# Mutating a minibinder against a DUF4440 domain-containing protein

The target was a DUF4440 domain-containing protein, or possibly one domain of it.

Target sequence: MSDPRLPSDPGDFPAAFARAWASREGAEIAALFTEDADFVNVTGLWWHGRAAIAAPHDYALKSFFSETSLRIGRCEVRMLGPDHALVRARIHLKGQRTPDGGTADPRQTIFLFVLQRDVSGWRAVSAQNTEVSPGKETHLSEGGGHRAVDYRAE

Starting binder sequence: GVRVERKGDYVYIYFNGKEKVVPVKELLKFLLNFRDFVKATNLSLKDHHKIFQRLLEILDEIQNS

Folding the sequences together gives this model.
């Protein structure tokens, strides 16, 4: 029996993720993942298992992401076999709340989803989210701080 | 202010002179139900974020150390 939350086409997985995000339920996010999946967020937190994927998403979606929306940009699918795929998607995030209650500027990330097909549909075994830092080449850690840097502007 | 510490198999959350103790083996369940803690304590939004973020860091240490 297919699961209506899971796409039948791997290229539809980013849209399924955005729908789960819109539900504001971390459990809906985690349902798109295998039981033993992992997830690396934009700051490098590395979550193992559905519960560890669900909890931080649920908290964020009910707090600083509660007014957010995701728009799926360029999406590319690379099949590794009939039941395995890599999906990269540019994600446009808007509506994030700042710590003082304002609204942050929109930002972009690039997700890599590693997907596996089963009888229920396409499900993620892993996801990694990378922040897009426009105009920056790498990071610099110095003086107790950590920032993206553009060496050409220095 | 608020403070969160792990000591062995237990995580201690200190807030307003009070203490909440969460067994490490139940940390994920506590995190899944964190809004119950939020409602019960009536702490500021900043304090809730601080506690939750520290709990996530502890979970990361447990899972990735």
């Amino acid at each position: 029996m297919s699961d209506p939350r899971l796409p039948s086409d791997p290229g539809d997985f980013p849209a399924a993720f955005a729908r789960a995000w819109a539900s504001r339920e971390g459990a809906e996010i985690a349902a798109l993942f295998t039981e033993d999946a992992d997830f690396v967020n934009v700051t490098g937190l590395w979550w193992h298992g559905r519960a560890a994927i669900a909890a931080p998403h649920d908290y964020a979606l009910k707090s600083f992401f509660s007014e957010t929306s995701l728009r799926i940009g360029r999406c590319e699918v690379r099949m590794l076999g009939p039941d395995h795929a890599l999906v990269r998607a540019r994600i446009h995030l808007k509506g994030q709340r700042t710590p003082d209650g304002g609204t942050a500027d929109p930002r972009q990330t690039i997700f890599l989803f590693v997907l596996q097909r089963d009888v229920s549909g396409w499900r993620a075994v892993s996801a990694q989210n990378t922040e897009v830092s426009p105009g920056k080449e790498t990071h610099l850690s110095e003086g107790g701080g950590h920032r993206a840097v553009d060496y050409r502007a220095e | 202010g608020v403070r969160v510490e792990r000591k062995g198999d237990y995580v201690y959350i200190y807030f307003n002179g009070k203490e909440k103790v969460v067994p490490v083996k139940e940390l994920l369940k506590f995190l899944l139900n964190f809004r119950d803690f939020v409602k019960a304590t009536n702490l500021s939004l900043k304090d809730h974020h601080k506690i939750f973020q520290r709990l996530l860091e502890i979970l990361d240490e447990i899972q990735n150390s």

Every structure and change in binding described here is a computed prediction, presumably reasonable but never measured.

## 1. D60Y

The first mutant put tyrosine in place of Asp60, on the binder's second helix. The aspartate lay against target Leu45 and hydrogen-bonded to the backbone of target Trp46. Predicted affinity fell sharply, and the starting design remained the current lead. The mutant could not be placed on the target with confidence, perhaps because a long aromatic side chain cannot reproduce a short carboxylate's close approach to the backbone.

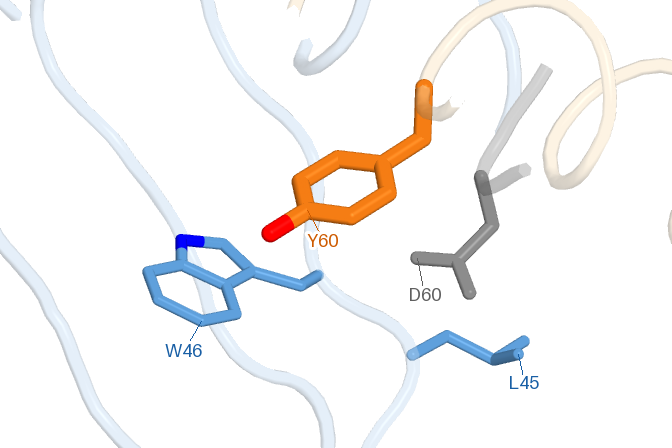
D60Y beside target Leu45 and Trp46, with the old side chain in gray, the new one in orange and target residues in blue. Throughout, dashed lines are the polar contacts of just the one model drawn; the description keeps to bonds found in a majority of the models.

## 2. H48A+H49P

Of these neighboring binder histidines, His48 only grazed target Tyr59, whereas His49 hydrogen-bonded to it and packed against both it and target Phe64. Replacing the pair brought a large fall in predicted affinity. No reliable binding mode emerged. Proline probably disturbed the second helix as well as removing a polar side chain, although its effect could not be separated from the alanine's.

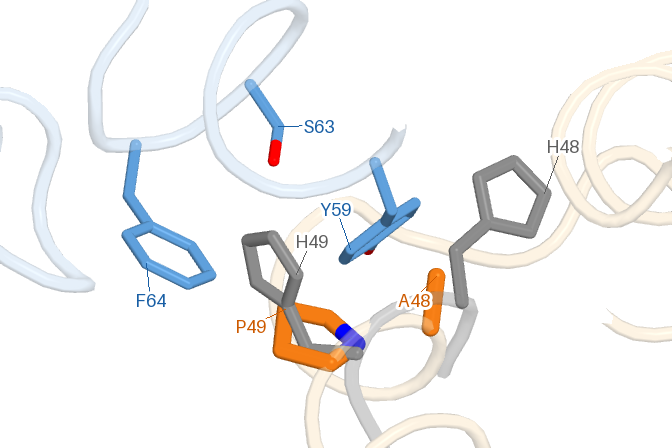
H48A+H49P with target Tyr59, Ser63 and Phe64.

## 3. H48W+F52V

Binder His48, at the edge of target Tyr59, was enlarged, while Phe52, which rested on target Pro56 and Tyr59, was shortened. Predicted affinity fell steeply, and the binder's position became uncertain. Valine is smaller than phenylalanine and less comfortable in a helix, so lost packing seemed likely, but the tryptophan may also have crowded the site.

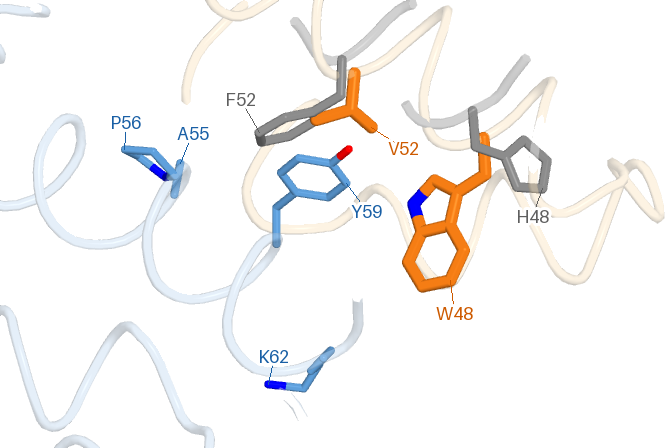
H48W+F52V with target Ala55, Pro56, Tyr59 and Lys62.

## 4. F34Y

This mutation added a hydroxyl to Phe34, a residue on the binder's first helix that packed against target Tyr59. Predicted affinity rose sharply, and the mutant became the current lead. Tyr34 packed against the same residue with no new hydrogen bond to the target, so the contacts did not explain the gain. A polar tip may simply have suited the ring's surroundings better.

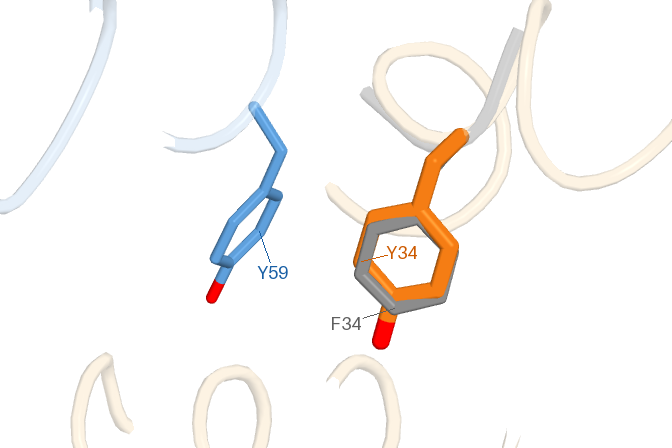
F34Y next to target Tyr59.

## 5. L28M+F52L

Two hydrophobic binder residues were exchanged for others: Leu28, which covered target Ala51 and Ala52, and Phe52, which sat on target Pro56 and Tyr59. The result was a large fall in predicted affinity, with no dependable model of the complex. Hydrophobicity alone was apparently not enough, and shape probably mattered at one or both positions.

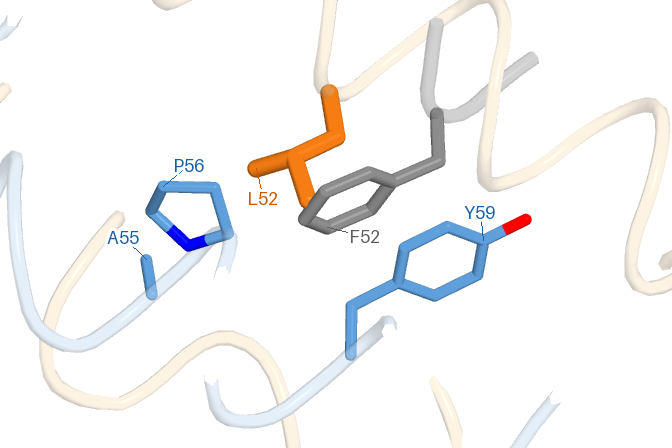
F52L with target Ala55, Pro56 and Tyr59.

## 6. L45E+H49N

On the binder's second helix, Leu45 made only glancing contact with target Tyr59 and Ser63, while His49 packed against Tyr59 and hydrogen-bonded to it. Predicted affinity rose, and both mutations joined Tyr34 in the current lead.

Glu45 packed against target Ser63 and formed a salt bridge with target Arg97. Asn49 gave up the histidine's packing but kept the hydrogen bonding, and binder His48 now leaned on Tyr59. Giving the arginine a charged partner was a plausible source of the gain, though this mutant alone could not establish that.

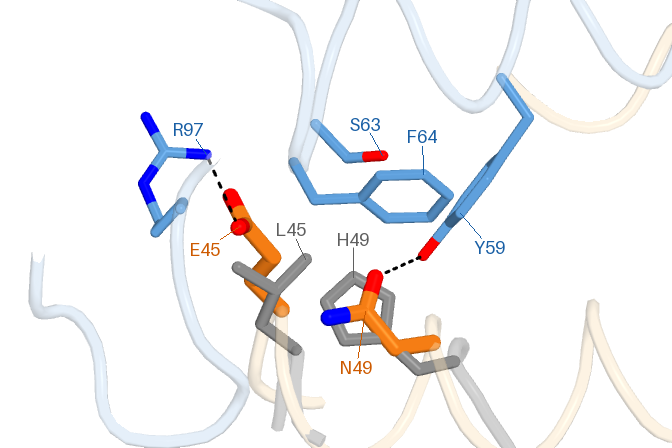
L45E+H49N with target Tyr59, Ser63, Phe64 and Arg97.

## 7. Y34F+R35Y

Binder Tyr34, lying against target Tyr59, went back to phenylalanine, and Arg35, whose positive charge sat close to that of target Lys62, became tyrosine. Predicted affinity fell. Phe34 still met Tyr59, and Tyr35 packed against Tyr59 and Lys62, but the hydrogen bonds from binder residues 48 and 49 to Tyr59 were rearranged, and Glu45 slipped off target Ser63. Given mutant 4, losing the hydroxyl at position 34 was the likelier cause.

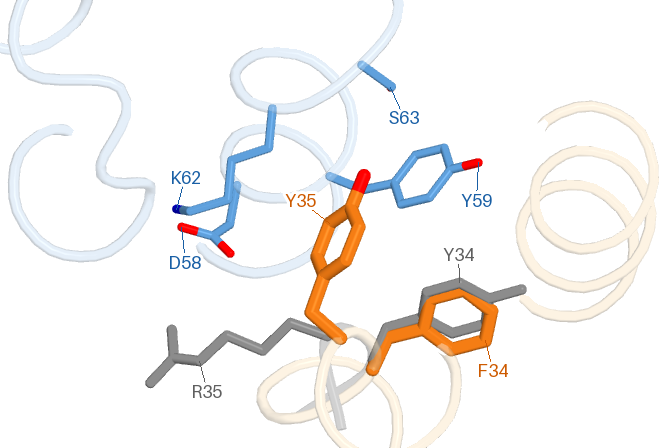
Y34F+R35Y with target Asp58, Tyr59, Lys62 and Ser63.

## 8. F52A+N64W

Binder Phe52 covered target Pro56 and Tyr59. Near the binder's C terminus, Asn64 packed against target Trp46 and hydrogen-bonded to its backbone and to target His48. With both replaced, predicted affinity fell a long way, and no convincing pose remained. Alanine presumably left a hollow, while tryptophan was probably too bulky to mimic the small amide.

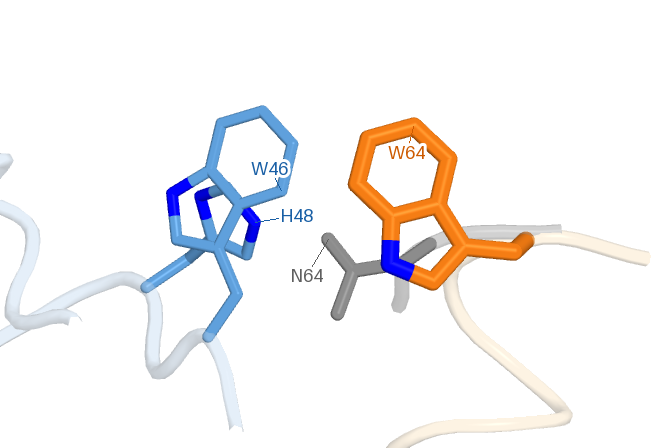
N64W overlaid on the earlier design's pose, with target Trp46 and His48.

## 9. H48G

In the current lead, binder His48 packed against target Tyr59 and shared a backbone hydrogen bond with it. Removing the side chain made predicted affinity fall. Gly48 hardly reached Tyr59, and Glu45 lost its packing against target Ser63. Reduced contact and a more flexible helix may have outweighed any relief from binder Arg35 no longer sitting close to target Lys62.

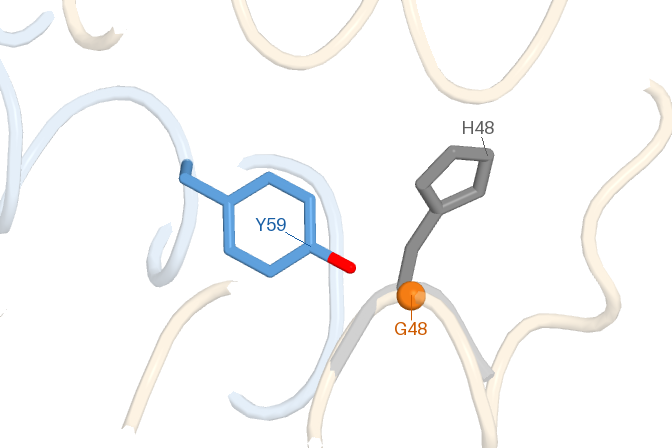
H48G next to target Tyr59.

## 10. R35Y+H48G+I62V

This mutant changed binder Arg35, near target Lys62, binder His48, against target Tyr59, and binder Ile62, which had no consistent contact with the target. Predicted affinity rose, and all three mutations passed into the current lead.

Tyr35 packed against Tyr59 and Lys62, replacing a meeting of like charges with a ring that could lie along the lysine. Gly48 only brushed Tyr59, and Val62 found no lasting partner. Since H48G alone had been unfavorable, the other mutations probably offset its cost or altered its effect.

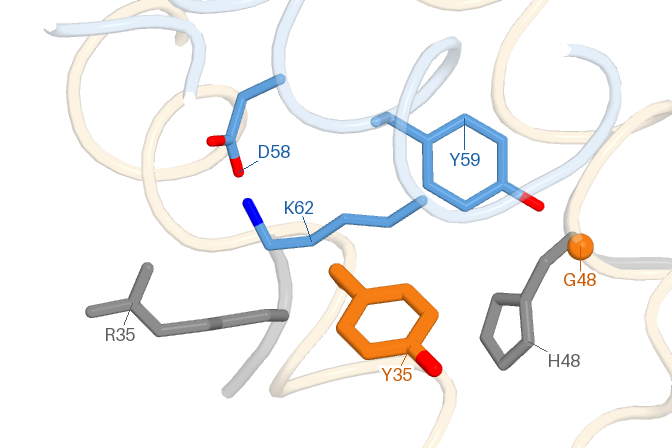
R35Y+H48G with target Asp58, Tyr59 and Lys62.

## 11. Y35R

A single reversion restored arginine in place of binder Tyr35, which spanned target Tyr59 and Lys62. Predicted affinity fell. Arg35 packed against Lys62 and even hydrogen-bonded to its backbone, but it no longer covered Tyr59, and Glu45 came away from target Ser63. This isolated a contribution from Tyr35, probably because a neutral ring could engage both target residues without repelling the lysine.

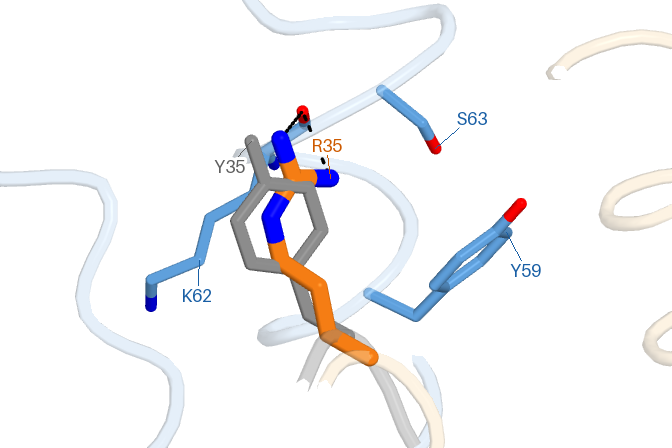
Y35R with target Tyr59, Lys62 and Ser63.

## 12. E45L

Binder Glu45, which touched target Ser63 and paired with target Arg97, was returned to leucine. Predicted affinity fell heavily. The leucine still packed against Ser63, leaving the missing salt bridge as the evident difference. That argued for the importance of the negative charge and supported the earlier reading of mutant 6.

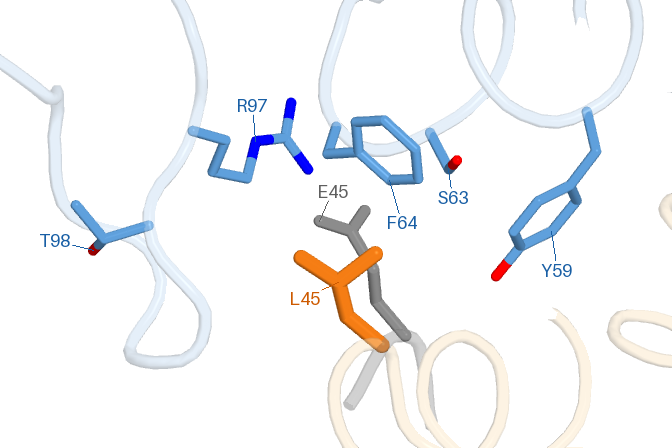
E45L with target Tyr59, Ser63, Phe64, Arg97 and Thr98.

## 13. Y35V+Q63G

Binder Tyr35 lay across target Tyr59 and Lys62, while Gln63 packed against target His48 and hydrogen-bonded to its backbone. Trimming both produced a steep fall in predicted affinity. Val35 kept the same partners, but Gly63 scarcely touched the histidine, and binder Leu32 lost contact with target Ala54. The missing glutamine interactions may have been responsible, though both new residues are also relatively poor helix formers.

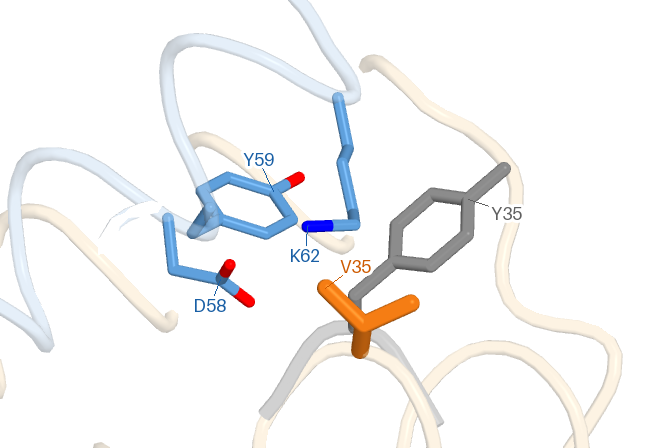
Y35V with target Asp58, Tyr59 and Lys62.

## 14. L32H+Y35V+N49L

Here the binder's Leu32 covered target Ala51, Ala54 and Ala55, its Tyr35 met target Tyr59 and Lys62, and its Asn49 hydrogen-bonded to Tyr59. Predicted affinity fell far below that of the current lead.

His32 only skimmed target Ala55 and Asp58, Val35 retained its partners, and Leu49 traded hydrogen bonds for packing against target Tyr59 and Phe64. Binder Val38 also settled against Tyr59, while Glu45 left target Ser63. The added nonpolar contacts apparently could not make up for uncovering the alanines and losing the hydrogen bonds.

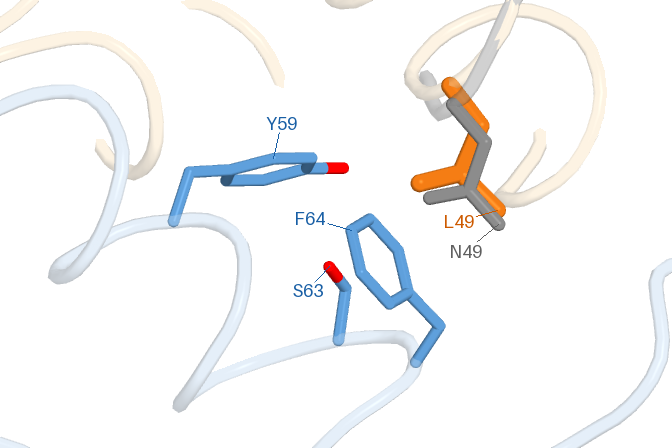
N49L with target Tyr59, Ser63 and Phe64.

## 15. L28V+V38Y+Q63I

Before these mutations, binder Leu28 sat on target Ala51 and Ala52, Val38 just reached target Tyr59, and Gln63 held target His48 through packing and a backbone hydrogen bond. A large fall in predicted affinity followed. Val28 and Ile63 kept the packing partners, and Tyr38 made fuller contact with Tyr59. However, the hydrogen bond was gone, as was Glu45's packing against target Ser63. Those losses, or two new beta-branched residues within helices, could account for the result.

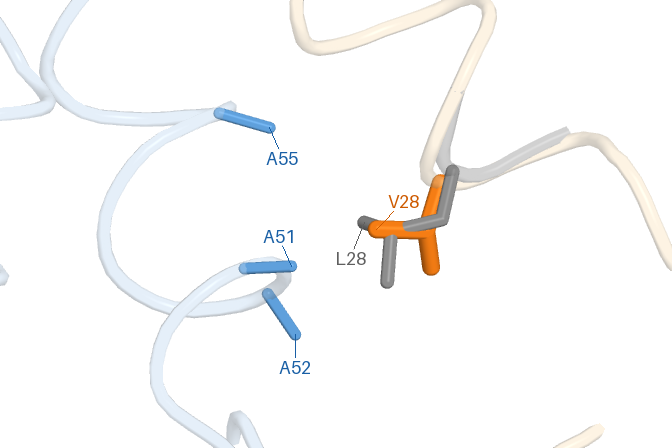
L28V with target Ala51, Ala52 and Ala55.

## 16. E45S+N64L

These mutations lay at opposite ends of the binder's second helix, where Glu45 engaged target Ser63 and Arg97 and Asn64 hydrogen-bonded to target Trp46 and His48. Predicted affinity fell sharply. Ser45 merely grazed target Tyr59, and Leu64 rested against target His48 without hydrogen bonds. Judging from mutant 12, the lost salt bridge might have been enough, so the leucine's own cost remained unclear.

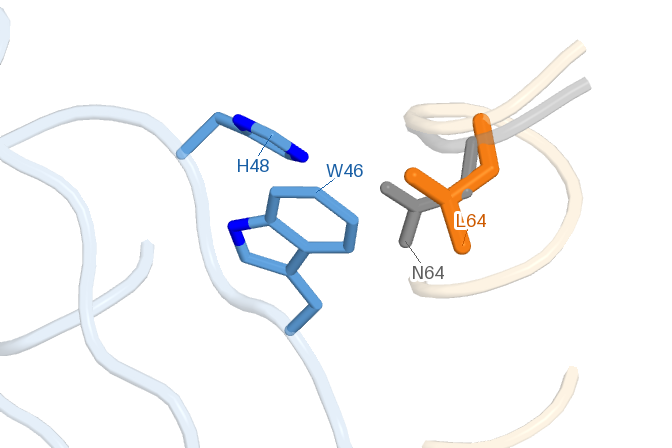
N64L with target Trp46 and His48.

## 17. L32Y+Y35E

On the binder's first helix, Leu32 covered target Ala51, Ala54 and Ala55, and Tyr35 bridged target Tyr59 and Lys62. Changing both sent predicted affinity down steeply. Tyr32 missed Ala51, and Glu35 packed only against Lys62, forming no salt bridge despite its opposite charge. Binder Asn49 also lost its backbone hydrogen bond with Tyr59, and Glu45 its packing against target Ser63, suggesting that the disturbance had spread to the second helix.

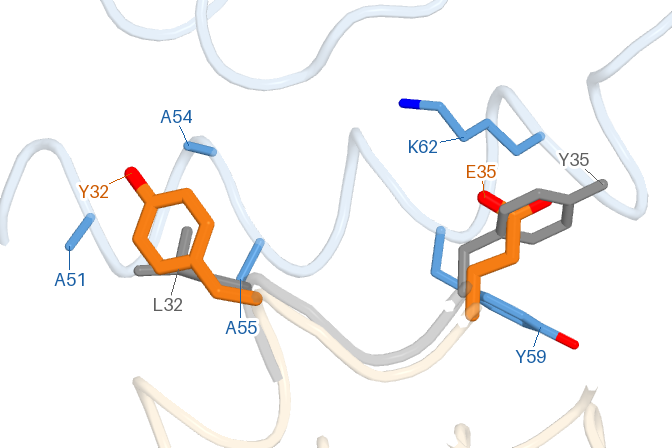
L32Y+Y35E with target Ala51, Ala54, Ala55, Tyr59 and Lys62.

## 18. E45Q+F52G+Q63L

This mutant altered sites along the length of the binder's second helix: Glu45 at target Ser63 and Arg97, Phe52 at target Pro56 and Tyr59, and Gln63 at target His48. Predicted affinity fell greatly, and the complex could not be modelled with confidence. A charge, an aromatic ring and a hydrogen-bonding amide had gone from those sites together, and any of the losses could have contributed.

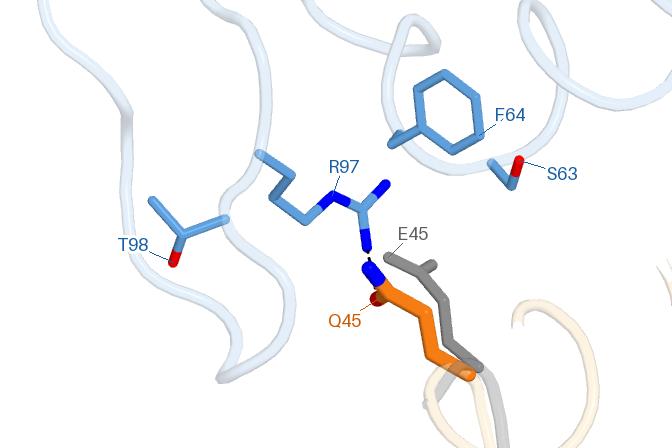
E45Q with target Ser63, Phe64, Arg97 and Thr98.

## 19. L31R+F52Q

Polar side chains replaced binder Leu31, which lightly touched target Ala55, and Phe52, which lay on target Pro56 and Tyr59. The fall in predicted affinity was large, and no trustworthy pose was found. Glutamine was probably a poor match for the proline and tyrosine rings, although the arginine may also have disrupted the binder's own packing.

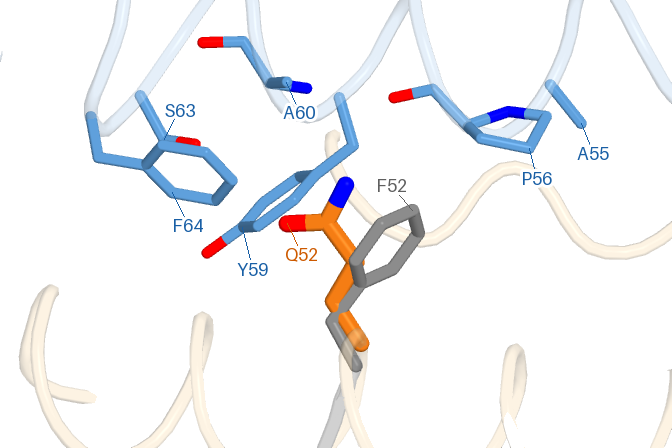
F52Q overlaid on the earlier design's pose, with target Ala55, Pro56, Tyr59, Ala60, Ser63 and Phe64.

## The best design and what the target favored

Mutant 10 was the best design overall, with a confidently modelled interface and a predicted affinity far above that of the start. It carried F34Y+R35Y+L45E+H48G+H49N+I62V.

Final binder sequence: GVRVERKGDYVYIYFNGKEKVVPVKELLKFLLNYYDFVKATNLSEKDGNKIFQRLLEILDEVQNS

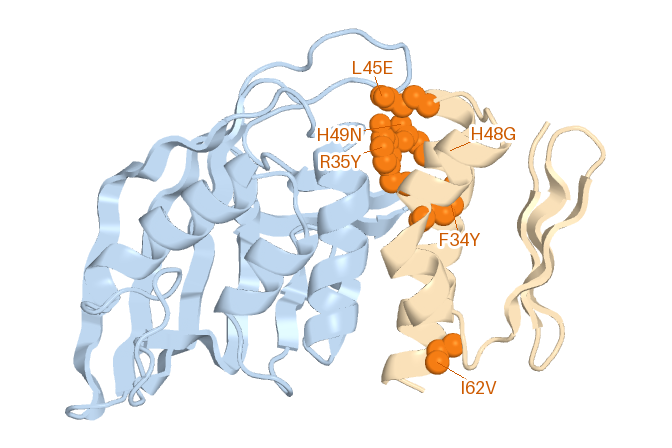
The final complex, with the target in pale blue, the binder in pale orange and the side chains that differ from the start as orange spheres.

The predictions favored a binder that surrounded target Tyr59 with aromatic rings at positions 34, 35 and 52 and offered it a hydrogen-bonding residue, asparagine or histidine, at 49. Single mutations supported tyrosine at both 34 and 35. Every mutant lacking Phe52 lost its defined pose, although each carried other mutations too. Alongside this cluster, binder leucines at 28 and 32 suited the alanine-rich face of the target helix, and Leu56, never varied, covered target Leu45 and Pro56.

Around that core, the predictions favored specific polar partners. The best supported was binder Glu45 opposite target Arg97, while the neighboring salt bridge from binder Lys46 to target Asp100 went untested. At the other end of the helix, binder Asp60, Gln63 and Asn64 hydrogen-bonded to the target strand carrying Trp46 and His48. Binder Gly48, Asn49 and Val62 were carried forward without any separate evidence of benefit.

The changes to avoid, as far as these predictions showed, were removing the negative charge at binder position 45, returning arginine to 35, and putting a bulky ring at 60. Combined mutations also argued, less directly, against shrinking Phe52, replacing the leucines over the alanines, introducing proline into the second helix, or trading its hydrogen bonds for hydrophobic contact.